# Tuning a nanobody against SdhE

Our target was the FAD assembly factor SdhE from Alphaproteobacteria.

Target sequence: MALNKRRKRLQFRCWHRGSREADLLLGLFADKYLADMNISDLEDLENISDCDDQDIWDWVTGATPIPVEISHTMVSNLRSICTNISRK

Starting nanobody, numbered sequentially along the chain: DVQLVESGGGLVQAGGSLRLSCAASGFTSGDAVIYWGRQAPGKGREWVSGIFTDDGSTAYAKSVKGRFTISRDNAKNTLYLQMNNLKPEDTALYYCARWDVSNPLYDYWGQGTQVTVSS

Computed backbone of the complex, before any changes:
């Protein structure tokens, strides 16, 4: 019950980023993987979802280094969705 | 049909308060978020605050946390947004919306109510 609430909240946040490209990146990733994430993965995605969309895109595309406090594994997983999403 | 009708917008000086209301039908089922969003002139839409229909838990955007309070009156099928310490950057069309977990690409929106914060 409590775990389902946490996932629902995160799914909402992932789909309501304020741009279509960010919605598709985070929302589609959440729809595909969120149900199967363990608690550590949930915390990692939550930490990323708290960041500005510009920073997330810069990490996913490799334009800037990923900070030490941000899960490098989770950013790498997000890249699997990014292949058809163009940033403008 | 889901219908969402906002009221309570207006002109207020910076530092002031407003309370928005959303009369809503169809709050009775499903995994959904009933939320307030806003759109400033020339900007995209952003979410502000929401309530999850299954347990009543709330969420807030970072920019309004501590200043805005969302609440719900189930007997009246009404969603409220108490906005305190308003700033000129809060100026926007505020709309009530519903997002269903099972249909994530399609939100339902009301017409909105204008909030203008003067300096």

Every structure and binding change here was predicted by computation, and none was checked by measurement.

## From the target's K8 to its aromatic side chains

The first candidate changed the binder's D to Y at position 31, in CDR1, and F to Q at position 52, in CDR2. The aspartate had formed a salt bridge with target K8, and the phenylalanine had rested against target K8 and R9. This variant's predicted binding was far weaker than that of the reference, our best design so far. No reliable pose emerged, but losing both a charge pair and a broad ring plausibly left those long, basic side chains poorly held.

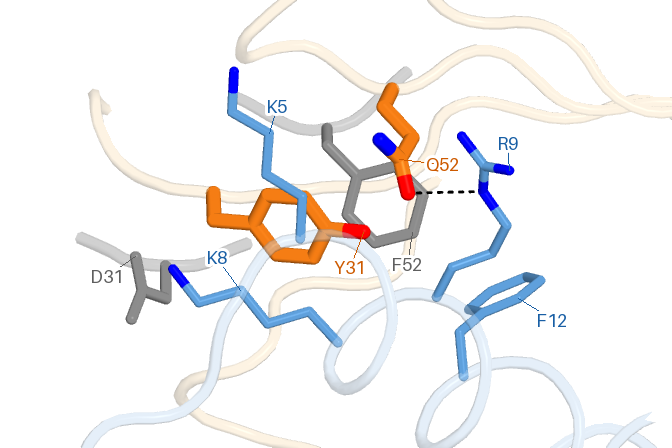
D to Y at position 31 and F to Q at position 52, with old side chains gray, new ones orange, and target K5, K8, R9 and F12 blue. The close-ups each come from a single predicted structure, whose polar contacts are dashed; only those that persist from model to model count as bonds in the text.

Back on the starting design came Y to M at position 35 and A to K at position 59. The tyrosine had lain against target F12 and H16, while the alanine had only grazed target R9. With these in place, modelled binding fell sharply. The pose was uncertain, though a missing ring or a positive charge beside an arginine could each have contributed.

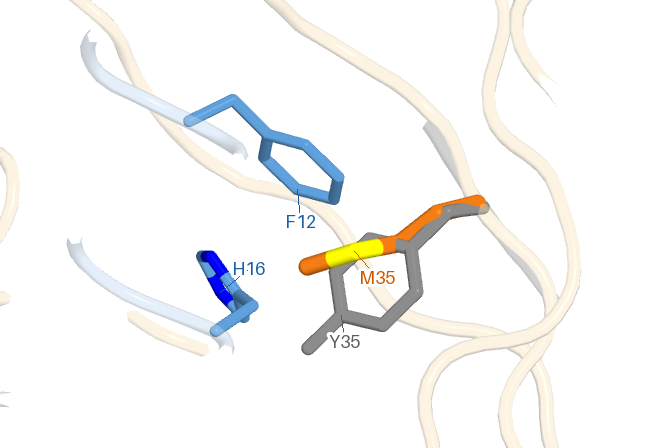
Y to M at position 35, overlaid on the reference pose, with target F12 and H16.

In CDR3 we had P to L at position 104 and L to Y at position 105, replacing two residues that leaned on target W15. The calculation suggested poorer binding. The new side chains could not be placed with confidence; perhaps they were too bulky, or the loop missed proline's stiffness.

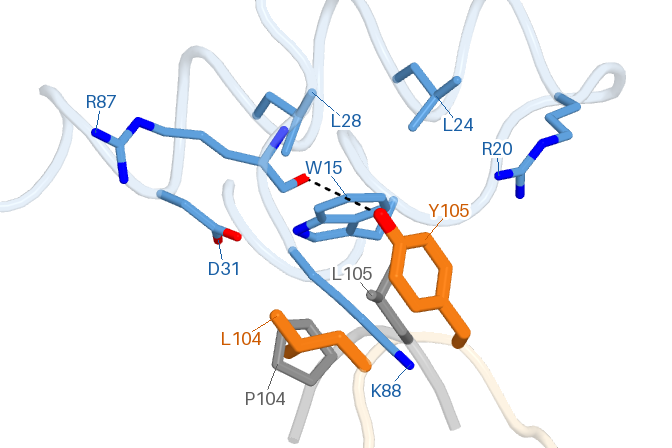
P to L at position 104 and L to Y at position 105, with target residues including W15, L28 and D31.

## The target's Q11, F12, W15 and H16, and their neighbours

Next came D to I at position 54 and W to E at position 99. Binder D54 had made another salt bridge to target K8, and binder W99 had spread across target Q11, F12, W15 and H16. In the prediction, the pair seemed to hurt binding badly. There was no dependable pose, but a charged glutamate would be a poor substitute for a wide indole among aromatic rings.

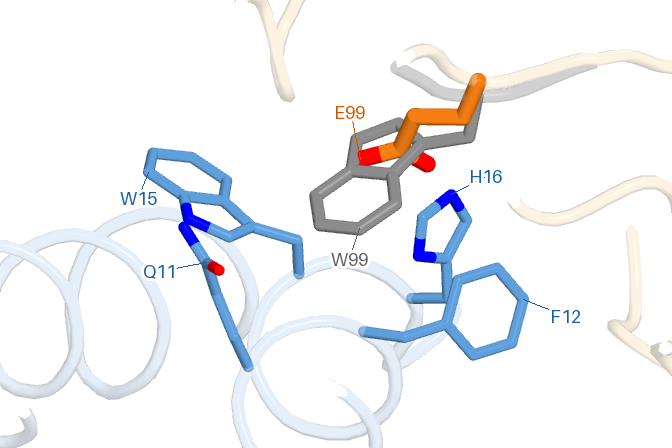
W to E at position 99, overlaid on the reference pose, with target Q11, F12, W15 and H16.

The same contacts were at stake with D to L at position 54 and W to L at position 99. Under these mutations, computed binding was much worse, with the pose unresolved. Hydrophobicity alone may not have replaced tryptophan's reach, although the lost aspartate could also have been responsible.

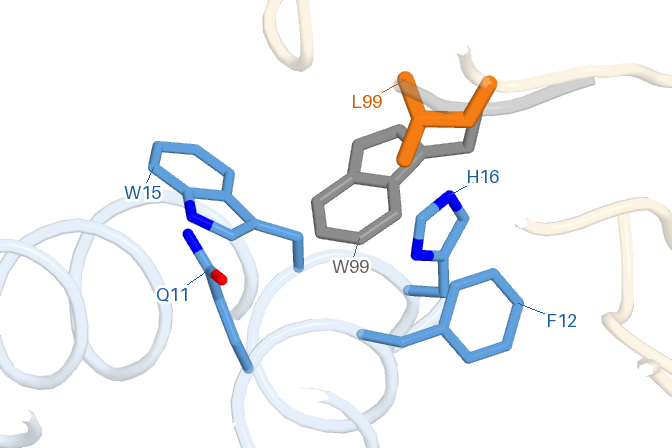
W to L at position 99, overlaid on the reference pose, with target Q11, F12, W15 and H16.

Another candidate combined Y to I at position 35 with D to R at position 107. The tyrosine had touched target F12 and H16, and the aspartate had hydrogen-bonded to that histidine. The modelled interface was likely far worse than the reference's. Its geometry was unclear, but H16 had probably lost both an aromatic neighbour and a hydrogen-bond acceptor.

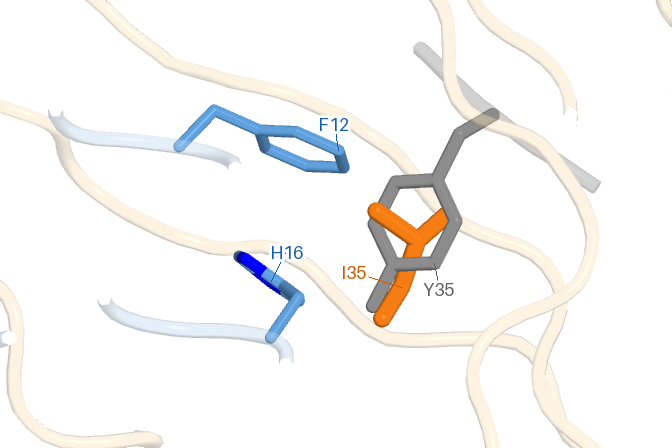
Y to I at position 35, with target F12 and H16.

Then we had Y to L at position 35 and F to Y at position 52, changing the ring against target F12 and H16 and the one against target K8 and R9. This variant was predicted to bind far more weakly than the reference. Without a trustworthy pose, contacts could not tell us which mutation mattered.

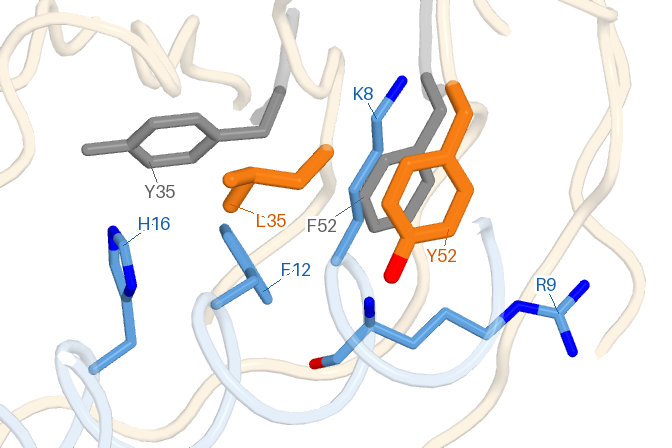
Y to L at position 35 and F to Y at position 52, with target K8, R9, F12 and H16.

F to Y at position 52 appeared again, now with P to S at position 104. The phenylalanine had contacted target K8 and R9, and the proline target W15. With these in place, predicted binding stayed about level, and the starting design remained the reference.

Binder Y52 kept the contact with R9 but not K8. Binder S104 still touched W15 and added a hydrogen bond to the target's D31, while binder S57 gained one to target R9. Gains and losses may have cancelled. Since tyrosine was tolerated here, the leucine at position 35 became the likelier cause of the previous drop.

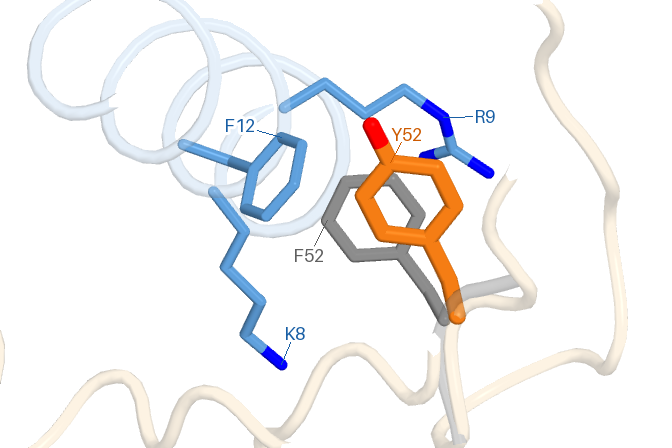
F to Y at position 52, with target K8, R9 and F12.

The following candidate carried A to E at position 59 and W to V at position 99. The alanine had just brushed target R9, whereas the tryptophan had covered target Q11, F12, W15 and H16. Modelling suggested much poorer binding and gave no firm pose. Any attraction between glutamate and R9 was presumably outweighed by how little surface valine could cover.

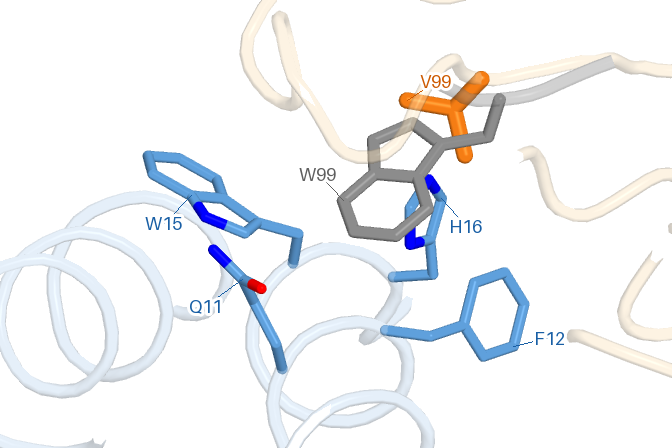
W to V at position 99, with target Q11, F12, W15 and H16.

## The target's lysines and the rings beyond

We moved on to D to R at position 31 and P to L at position 104, where the old residues had paired with target K8 and rested on target W15, respectively. These seemed to hurt predicted binding severely. No pose was convincing, but turning a lysine's acidic partner into a positive one could have replaced attraction with repulsion.

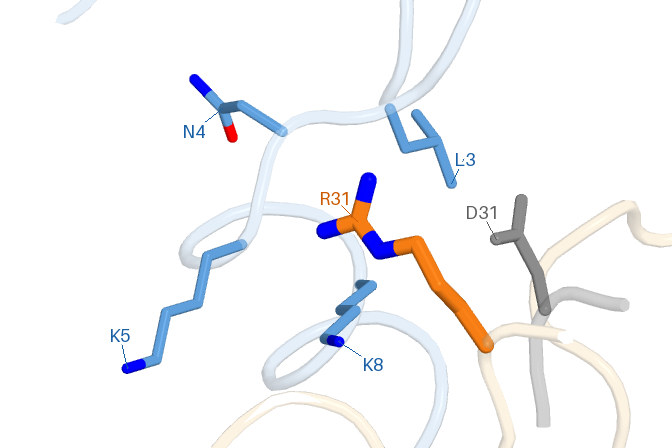
D to R at position 31, with target L3, N4, K5 and K8.

In CDR2 came D to N at position 54 and D to W at position 55. The first aspartate had bridged to target K8, and the second had scarcely reached target K5. Under this pair, binding was expected to be far worse. The arrangement stayed uncertain, though removing negative charge beside these lysines was a plausible cost, as was tryptophan's bulk.

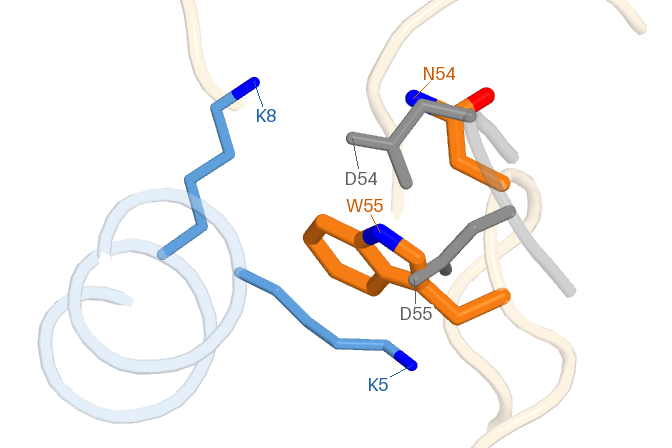
D to N at position 54 and D to W at position 55, with target K5 and K8.

In CDR1, D to T at position 31 and Y to F at position 35 changed a charge partner of target K8 and the ring beside target F12 and H16. The computed interface was likely worse than the reference's, and its pose was doubtful. This drop was smaller than in the other candidates mutated at position 35, perhaps because a ring survived. The missing hydroxyl and missing charge could not be judged separately.

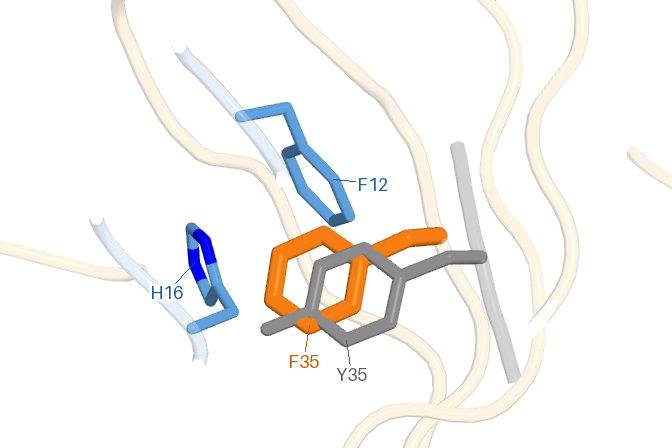
Y to F at position 35, with target F12 and H16.

Then came D to Q at position 55, which had only skimmed target K5, and W to N at position 99, which had spanned target Q11, F12, W15 and H16. This variant's predicted binding was far weaker than the reference's, with no settled pose. Charged, aliphatic and polar replacements for binder W99 had now all accompanied large losses. That pointed to a need for its big ring, though each had come with a second mutation.

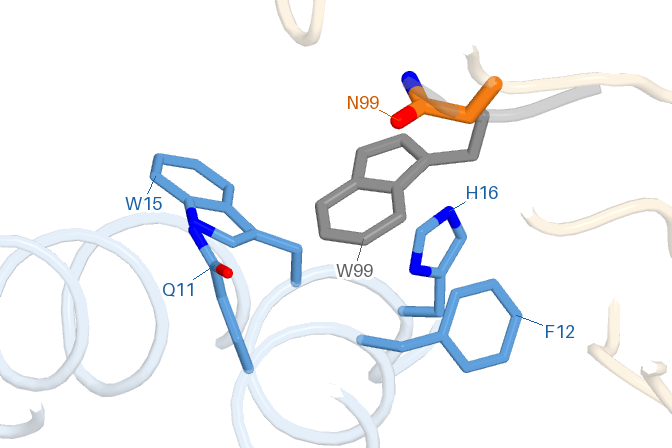
W to N at position 99, overlaid on the reference pose, with target Q11, F12, W15 and H16.

## Where CDR3 and CDR2 met the target

Still on the starting design, we had P to T at position 104 and L to R at position 105. Both old residues had sat against target W15. The calculation suggested better binding, and this candidate became the reference, with both mutations carried forward.

Binder T104 touched target W15 and D31 and hydrogen-bonded to that aspartate. Binder R105 lay against target W15 and L28, and the hydrogen bond from binder S57 to target R9 appeared again. Threonine's hydroxyl probably suited the carboxylate, while arginine's long chain could extend the packing. The serine candidate had made the same hydrogen bonds without a net gain, so the added packing may have mattered, but neither mutation was tested alone.

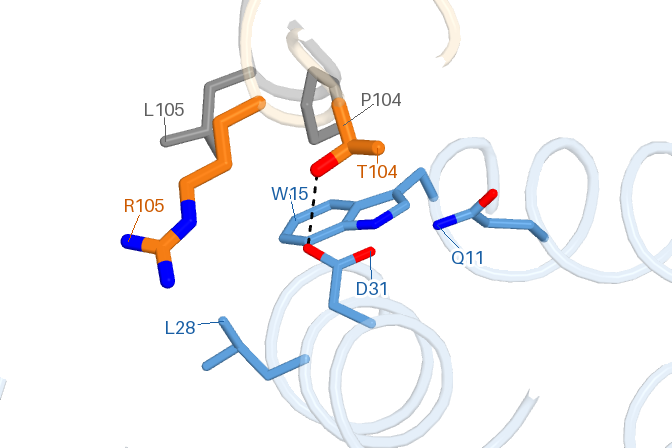
P to T at position 104 and L to R at position 105, with target Q11, W15, L28 and D31.

On that reference came F to I at position 52 and T to D at position 104. The phenylalanine had supported target K8 and R9, and the threonine had engaged target W15 and D31. With these in place, predicted binding fell steeply, so neither was kept. The pose was unreliable, but aspartate could have repelled the target's D31, and isoleucine offered no flat face for the basic side chains.

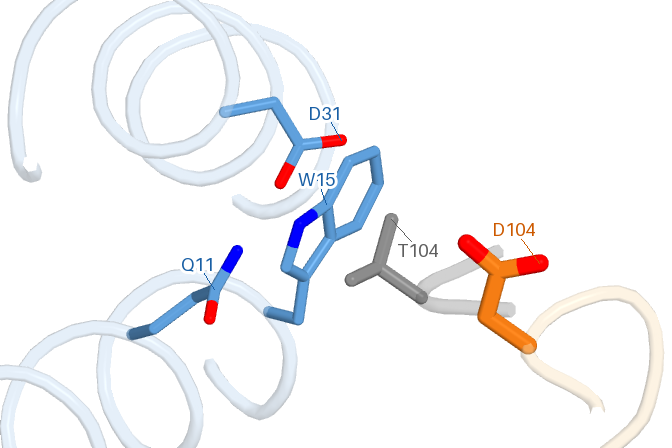
T to D at position 104, overlaid on the reference pose, with target Q11, W15 and D31.

Another candidate brought T to P at position 58 and V to F at position 101. The threonine had made no lasting target contact, and the valine had only lightly met target Q11. The pair seemed to help predicted binding greatly, and it became the reference.

The backbone of binder P58 hydrogen-bonded to target R9, and binder F101 lay against target K8 and Q11. Proline may have steadied the backbone to accept that bond, while the phenyl ring probably filled space that valine could not. The two shared the credit, since they arrived together.

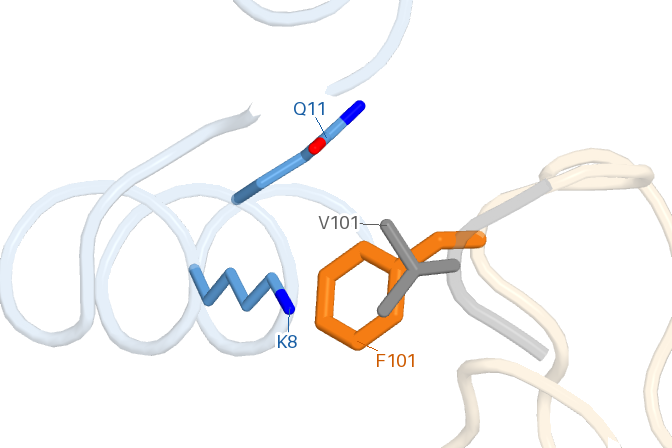
V to F at position 101, with target K8 and Q11.

## The whole interface

The best design overall carried T to P at position 58, V to F at position 101, P to T at position 104 and L to R at position 105. It was predicted to bind far better than the start, with moderate confidence in the modelled interface. In that model, binder D55 also formed a salt bridge with target K5, and binder Y35 a hydrogen bond with target H16.

Final sequence: DVQLVESGGGLVQAGGSLRLSCAASGFTSGDAVIYWGRQAPGKGREWVSGIFTDDGSPAYAKSVKGRFTISRDNAKNTLYLQMNNLKPEDTALYYCARWDFSNTRYDYWGQGTQVTVSS

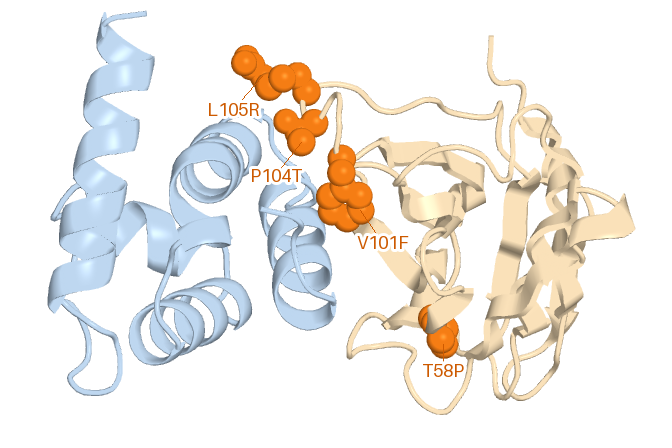
The final complex, with the target pale blue, the binder pale orange, and side chains that differ from the start as orange spheres.

So what did SdhE want from a binder? Because mutations came in pairs, the preferences at single positions remained inferences. The predictions favored an aromatic centre, with binder Y35, W99 and the unmutated framework W47 against target F12 and H16, and binder D107 hydrogen-bonding to the histidine. Facing target K5, K8 and R9, they favored acids at binder positions 31, 54 and 55 and a ring at 52.

Around that centre, they favored proline at binder position 58, phenylalanine at 101, a small hydroxyl-bearing residue at 104, and arginine at 105 reaching target L28. They weighed against shrinking the binder's central rings, stripping its acids, putting leucine at 104, or setting like charges opposite the target's K8, R9 or D31.